User: The target is the bacterial phosphocarrier protein HPr. Its sequence: MTEENTWTSEGAVEITHDVGLHARPSVKLTKLAKRFSARIEIAADSEGPWIDAKSIVKVMGAKMPQGTILQLRATGTDAQPAVEALIDLVNQDFEESQDAQSASA

The starting antibody Fv: VH: EVQLVESGAEVKKPGSSVKVSCKASGYKRNRYYLHWVRQAPGQGLEWMGGIKTYNGNTYYAQKFQGRVTITADESTSTAYMELSSLRSEDTAVYYCARFSLLDPGTGDVWGQGTTVTVSS VL: QSALTQPASVSGSLGQSVTISCTGTSSDIGRYLFVSWYQQHPGKAPNLMIYETERASGVSNRFSGSKSGNTASLTISGLQAEDEADYYCSSSASPSYVVFGGGTKLTVL

Where does it sit on HPr?

Model: It covers two helical stretches, one bearing Leu32 and Arg35, the other Glu84, Asp88 and Leu89, plus nearby loops. All structures and binding effects here are computed predictions, not measurements. Numbering is sequential along each chain; binder residues are marked VH or VL, and the rest are HPr's.

User: How would binding shift with VH Y54N?

Model: It would likely weaken sharply. VH Tyr54, in CDR-H2, hydrogen-bonds to Asp88 and lies against Asp88, Asn91 and Gln92. Asparagine probably cannot cover that stretch of helix, and no reliable pose emerges.

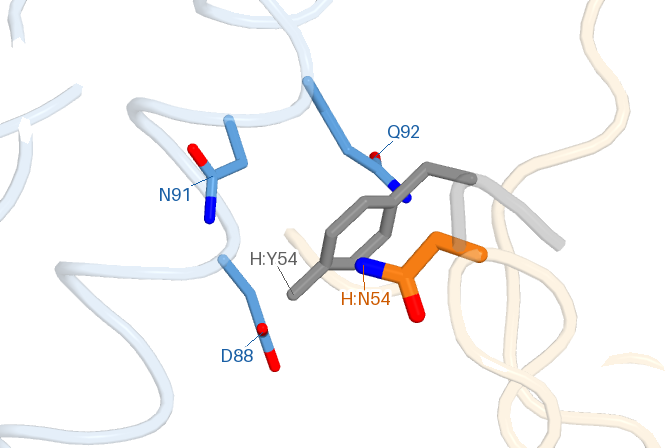
VH Y54N near Asp88, Asn91 and Gln92, with the old side chain gray, the new orange and target residues blue. These views use one predicted model apiece and draw its polar contacts as dashes; only those that persist from model to model count as bonds in the text.

User: Is binding diminished with VH Y54I plus VL P95Q?

Model: Yes, greatly, by prediction. Besides the tyrosine, this removes VL Pro95, which nestles against Pro81, Glu84 and Ala85 from CDR-L3. The variant cannot be placed confidently, and the two effects are inseparable.

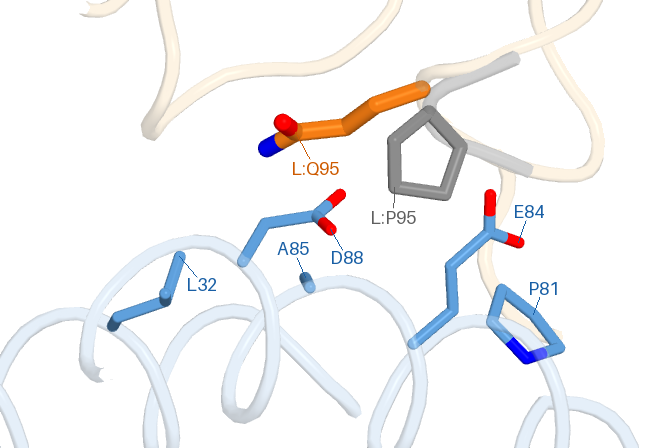
VL P95Q overlaid on the parent's pose, near Pro81, Glu84 and Ala85.

User: Is binding enhanced by VH K52E/L102W?

Model: No, it is predicted to be essentially unaltered. VH Lys52 forms salt bridges with Glu84 and Asp88, whereas glutamate makes no lasting contact. In CDR-H3, tryptophan keeps leucine's contacts with Leu89 and Glu95 and trades target Lys28 for Leu32. The pose shifts: VH Tyr54 leaves Asp88, while VH Arg29 reaches Asp93 and VH Arg31 reaches Thr16, perhaps compensating.

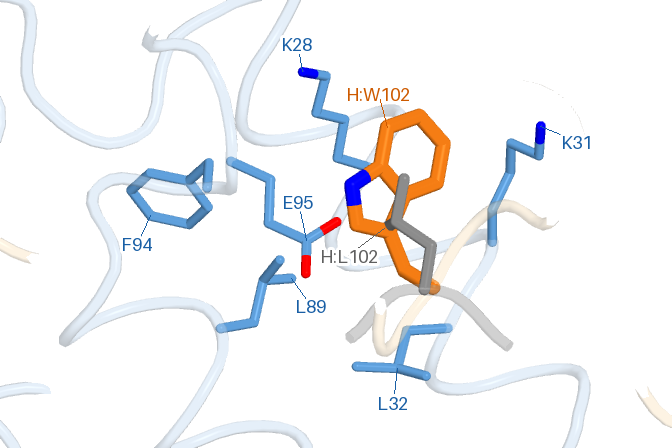
VH L102W near target Lys28, Leu32, Leu89 and Glu95.

User: What would VH N30S do to binding?

Model: It would probably not shift. Neither small polar side chain engages HPr steadily from this CDR-H1 position.

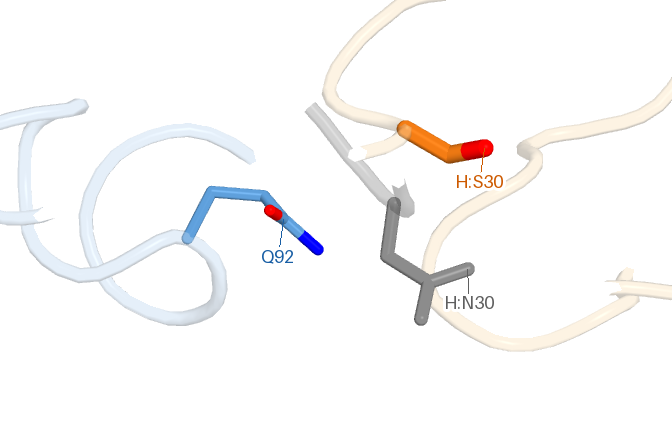
VH N30S near Gln92.

User: Is binding diminished in the VH Y33S variant?

Model: Yes, modelled binding is diminished. VH Tyr33, in CDR-H1, rests on Asp88 and hydrogen-bonds to it; serine seems too short to do either. The pose moves, and although VH Tyr54 gains a hydrogen bond to Asn91, CDR-H3 loses contacts with Leu32 and Glu95.

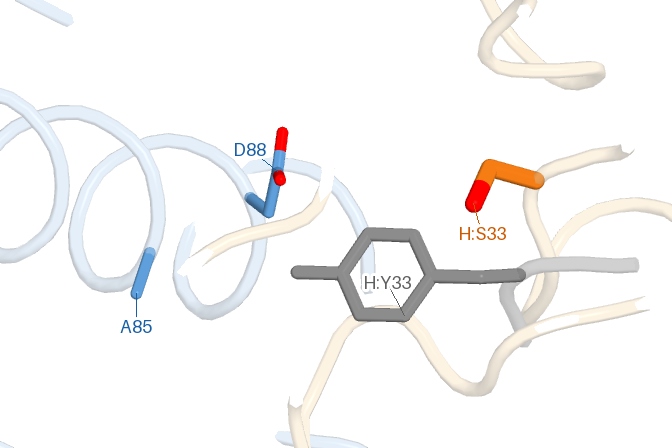
VH Y33S near Ala85 and Asp88.

User: Is binding enhanced by VH Y54N plus VL S94M?

Model: No, it is predicted to fall steeply. VL Ser94, in CDR-L3, sits against Pro81, but without a dependable pose methionine's contacts are unknown. It does not rescue VH Y54N.

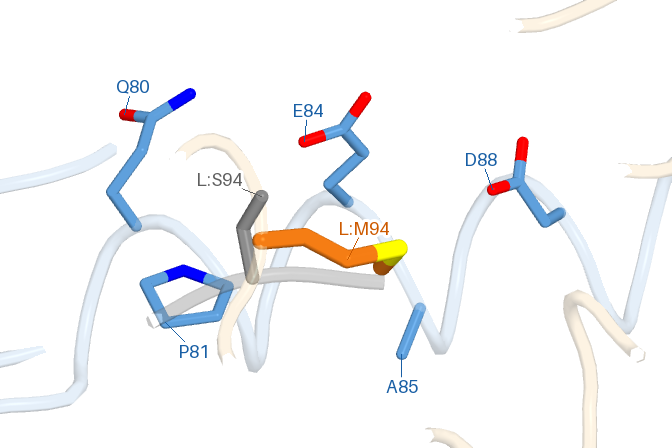
VL S94M near Pro81, Glu84 and Ala85.

User: How would binding respond to VH K52Y?

Model: It would likely weaken greatly, leaving no trustworthy pose. Tyrosine cannot form lysine's salt bridges to Glu84 and Asp88. Yet glutamate is tolerated here alongside VH L102W, so the ring's bulk may matter as well as the lost charge.

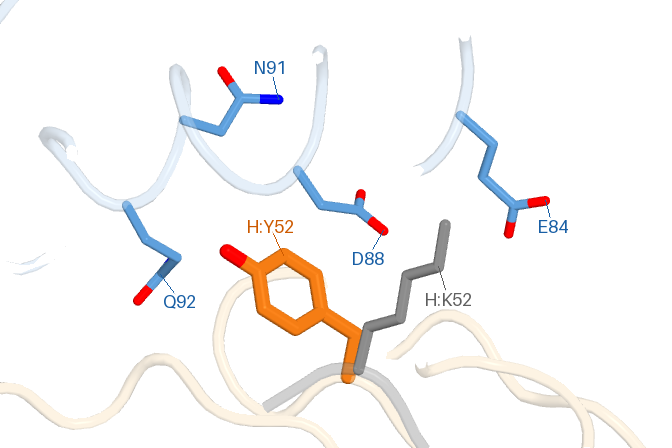
VH K52Y overlaid on the parent's pose, near Glu84 and Asp88.

User: Does VL R31G diminish binding?

Model: No, computed binding is undiminished. Neither residue holds HPr steadily from this CDR-L1 position. Nearby, VL Tyr32 picks up Asp78 while VL Phe34 releases Phe36.

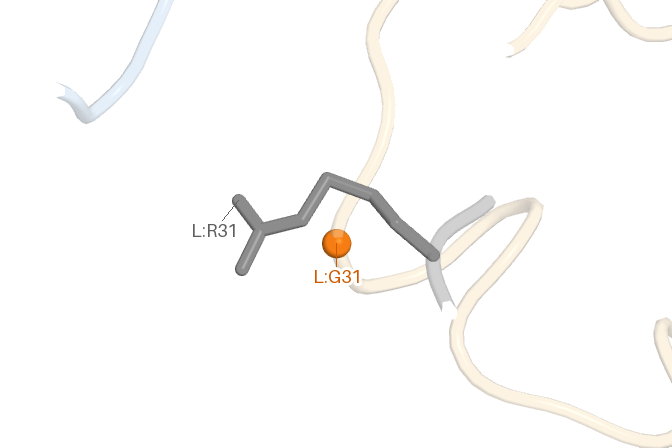
VL R31G, with the parent overlaid on the new pose and no target residue close enough to draw.

User: Is binding enhanced by VH Y54T plus VL L33N?

Model: No, it is expected to be much diminished. The tyrosine on Asp88 goes, as does VL Leu33, which leans on Asp78 from CDR-L1. No clear pose shows what their replacements do.

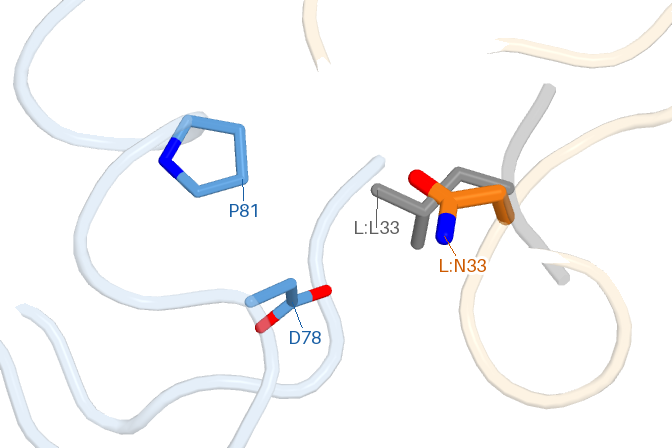
VL L33N overlaid on the parent's pose, near Asp78 and Pro81.

User: How would binding shift with VH Y54T alone?

Model: It would likely weaken sharply too, again without a settled pose. Threonine keeps a hydroxyl, so tyrosine's advantage probably lies in its reach to Asp88 and its broad ring against Asn91 and Gln92.

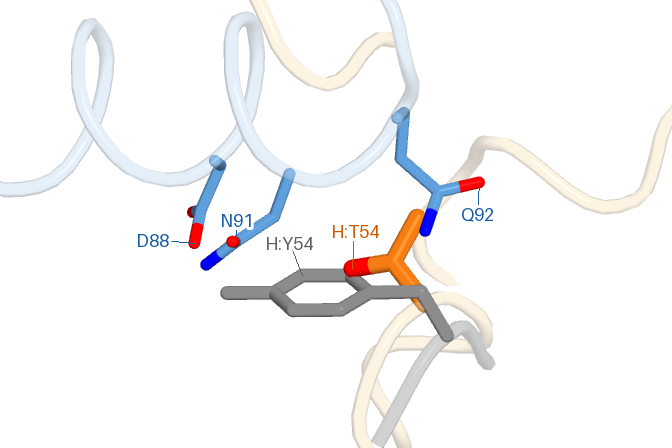
VH Y54T overlaid on the parent's pose, near Asp88, Asn91 and Gln92.

User: Is binding diminished with VH K28T plus VL L33P?

Model: No; it is predicted to be greatly enhanced, and this variant replaces the start as the parent. In CDR-H1, VH Lys28 grazes Asp99, and threonine merely brushes Ser97. VL Pro33 rests on Arg35, whereas leucine meets Asp78. VH Leu101 moves from Gln92 and Glu95 to Leu32 and Asp88, and VH Arg31 hydrogen-bonds to the Asn91 backbone. Proline may stiffen its loop helpfully, but this round isolates neither edit.

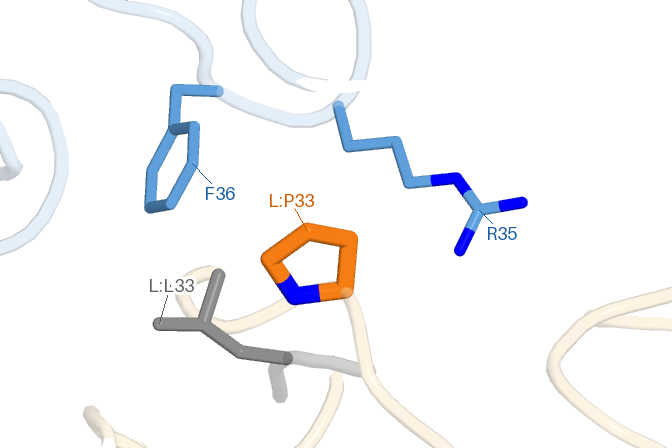
VL L33P near Arg35 and Phe36, with the earlier binder overlaid on the new pose.

User: Is binding enhanced by VL R31L/P33L?

Model: No, modelled binding drops far below the new parent's. The restored VL Leu33 meets Phe36, Asp78 and Pro81 instead of Arg35, and VL Tyr32 loses Pro81. VL position 31 only skims HPr either way. That suggests proline matters, though the edits are again paired.

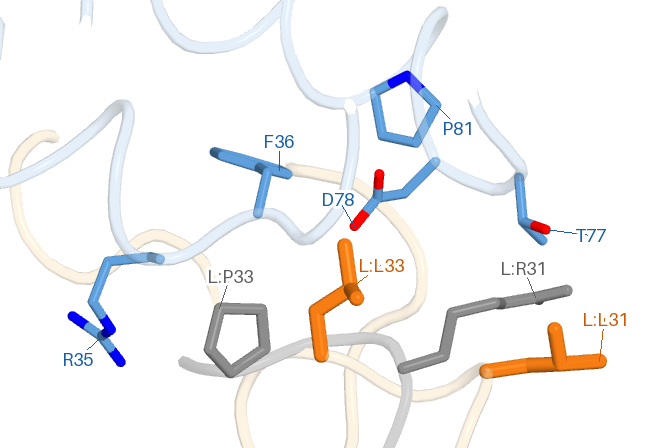
VL R31L/P33L near Arg35, Phe36, Thr77, Asp78 and Pro81.

User: How would binding change with VH T106N?

Model: It would likely weaken severely, with no reliable pose. VH Thr106, in CDR-H3, has no persistent hold on HPr, so contacts do not explain this; it may support the loop's shape.

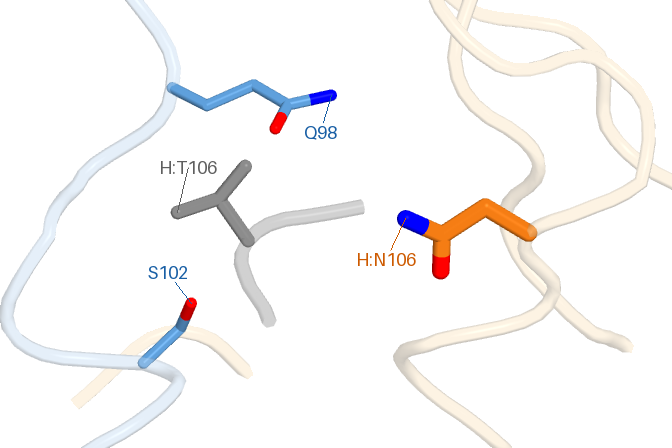
VH T106N overlaid on the parent's pose, near target Gln98 and Ser102.

User: Is binding diminished in the VH D108N variant?

Model: No; predicted binding is enhanced, and this becomes the parent. Neither residue touches HPr steadily from this CDR-H3 position. Elsewhere, VH Arg29 gains hydrogen bonds to Thr16 and contact with Asp93, while VH Tyr33 leaves Asp88 and VH Lys52 packs less against it. Shedding a negative charge may suit this largely acidic site, but the effect looks indirect.

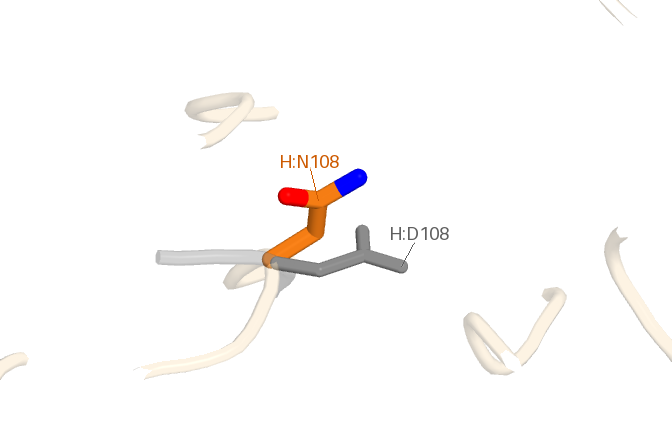
VH D108N, with no target residue close enough to draw.

User: Does VH R29N/L102R enhance binding?

Model: No, it is computed to be far weaker. VH Arg29 hydrogen-bonds to Thr16 and forms a salt bridge with Asp93; asparagine manages only a hydrogen bond to Asp93. VH Leu102 lies against target Lys28, Leu32 and Leu89, whereas arginine abandons both leucines and brings positive charge near that lysine. Either edit could be costly.

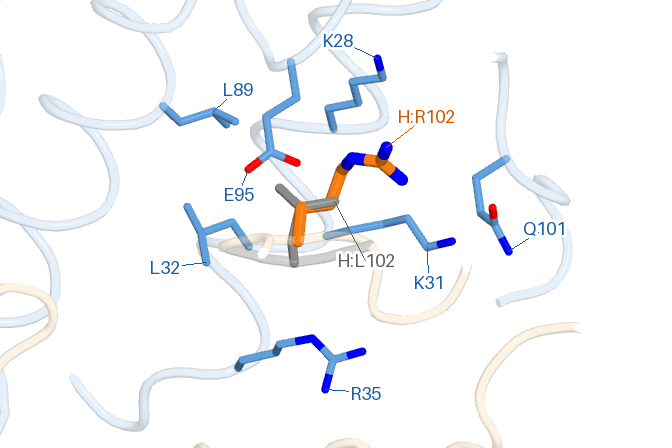
VH L102R near target Lys28, Leu32, Arg35 and Leu89.

User: How would binding shift with VL Y32S/S94E?

Model: It would probably stay about level, so the parent stands. Serine gives up VL Tyr32's contacts with Phe36 and Pro81, and glutamate loses VL Ser94's faint touch on Glu84. VH Leu102 gains target Lys31, possibly offsetting this, and VL Pro33 replaces VL Phe34 against Arg35.

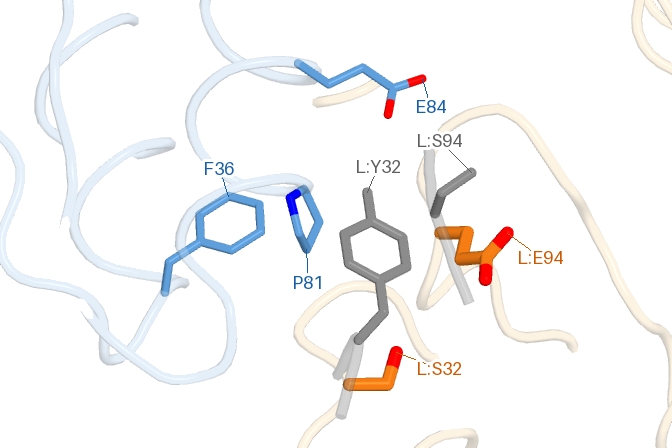
VL Y32S/S94E near Phe36, Pro81 and Glu84.

User: Which design ranks best overall?

Model: The one carrying VH K28T/D108N and VL L33P, predicted to bind far better than the start, with a confidently modelled interface: VH: EVQLVESGAEVKKPGSSVKVSCKASGYTRNRYYLHWVRQAPGQGLEWMGGIKTYNGNTYYAQKFQGRVTITADESTSTAYMELSSLRSEDTAVYYCARFSLLDPGTGNVWGQGTTVTVSS VL: QSALTQPASVSGSLGQSVTISCTGTSSDIGRYPFVSWYQQHPGKAPNLMIYETERASGVSNRFSGSKSGNTASLTISGLQAEDEADYYCSSSASPSYVVFGGGTKLTVL

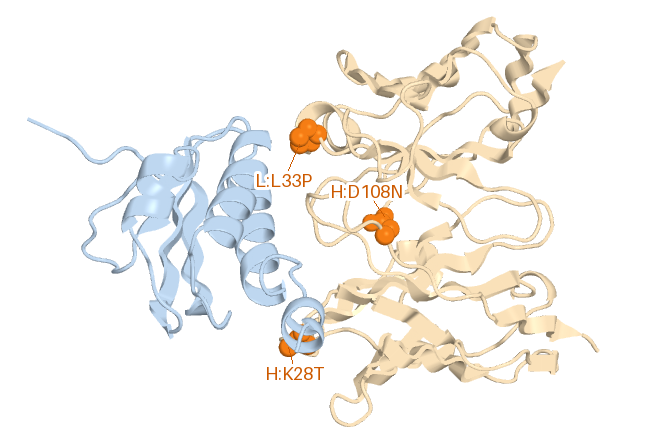
The final complex, with HPr pale blue, the binder pale orange and side chains differing from the start as orange spheres.

User: What does HPr want from a binder?

Model: The predictions favor tyrosine at VH 54, spanning Asp88, Asn91 and Gln92, and hydrophobic side chains at VH 101 and 102 over the Leu32 and Leu89 patch. Complementary charges surround these: VH Arg29 and VH Arg31 at Asp93, VH Lys52 at Asp88, VH Arg98 at Glu95, and VL Glu54 at target Lys31 and Arg35. VL Phe34 covers Arg35 and Phe36, and VL Pro95 fits against Pro81 and Ala85. Most of these roles rest on modelled contacts rather than single edits.

They also favor keeping VL Pro33 with VH Thr28, plus VH Thr106 and VH Asn108, despite little direct contact. They disfavor smaller side chains at VH 54, serine at VH 33, tyrosine at VH 52 and, less certainly, positive charge beside target Lys28.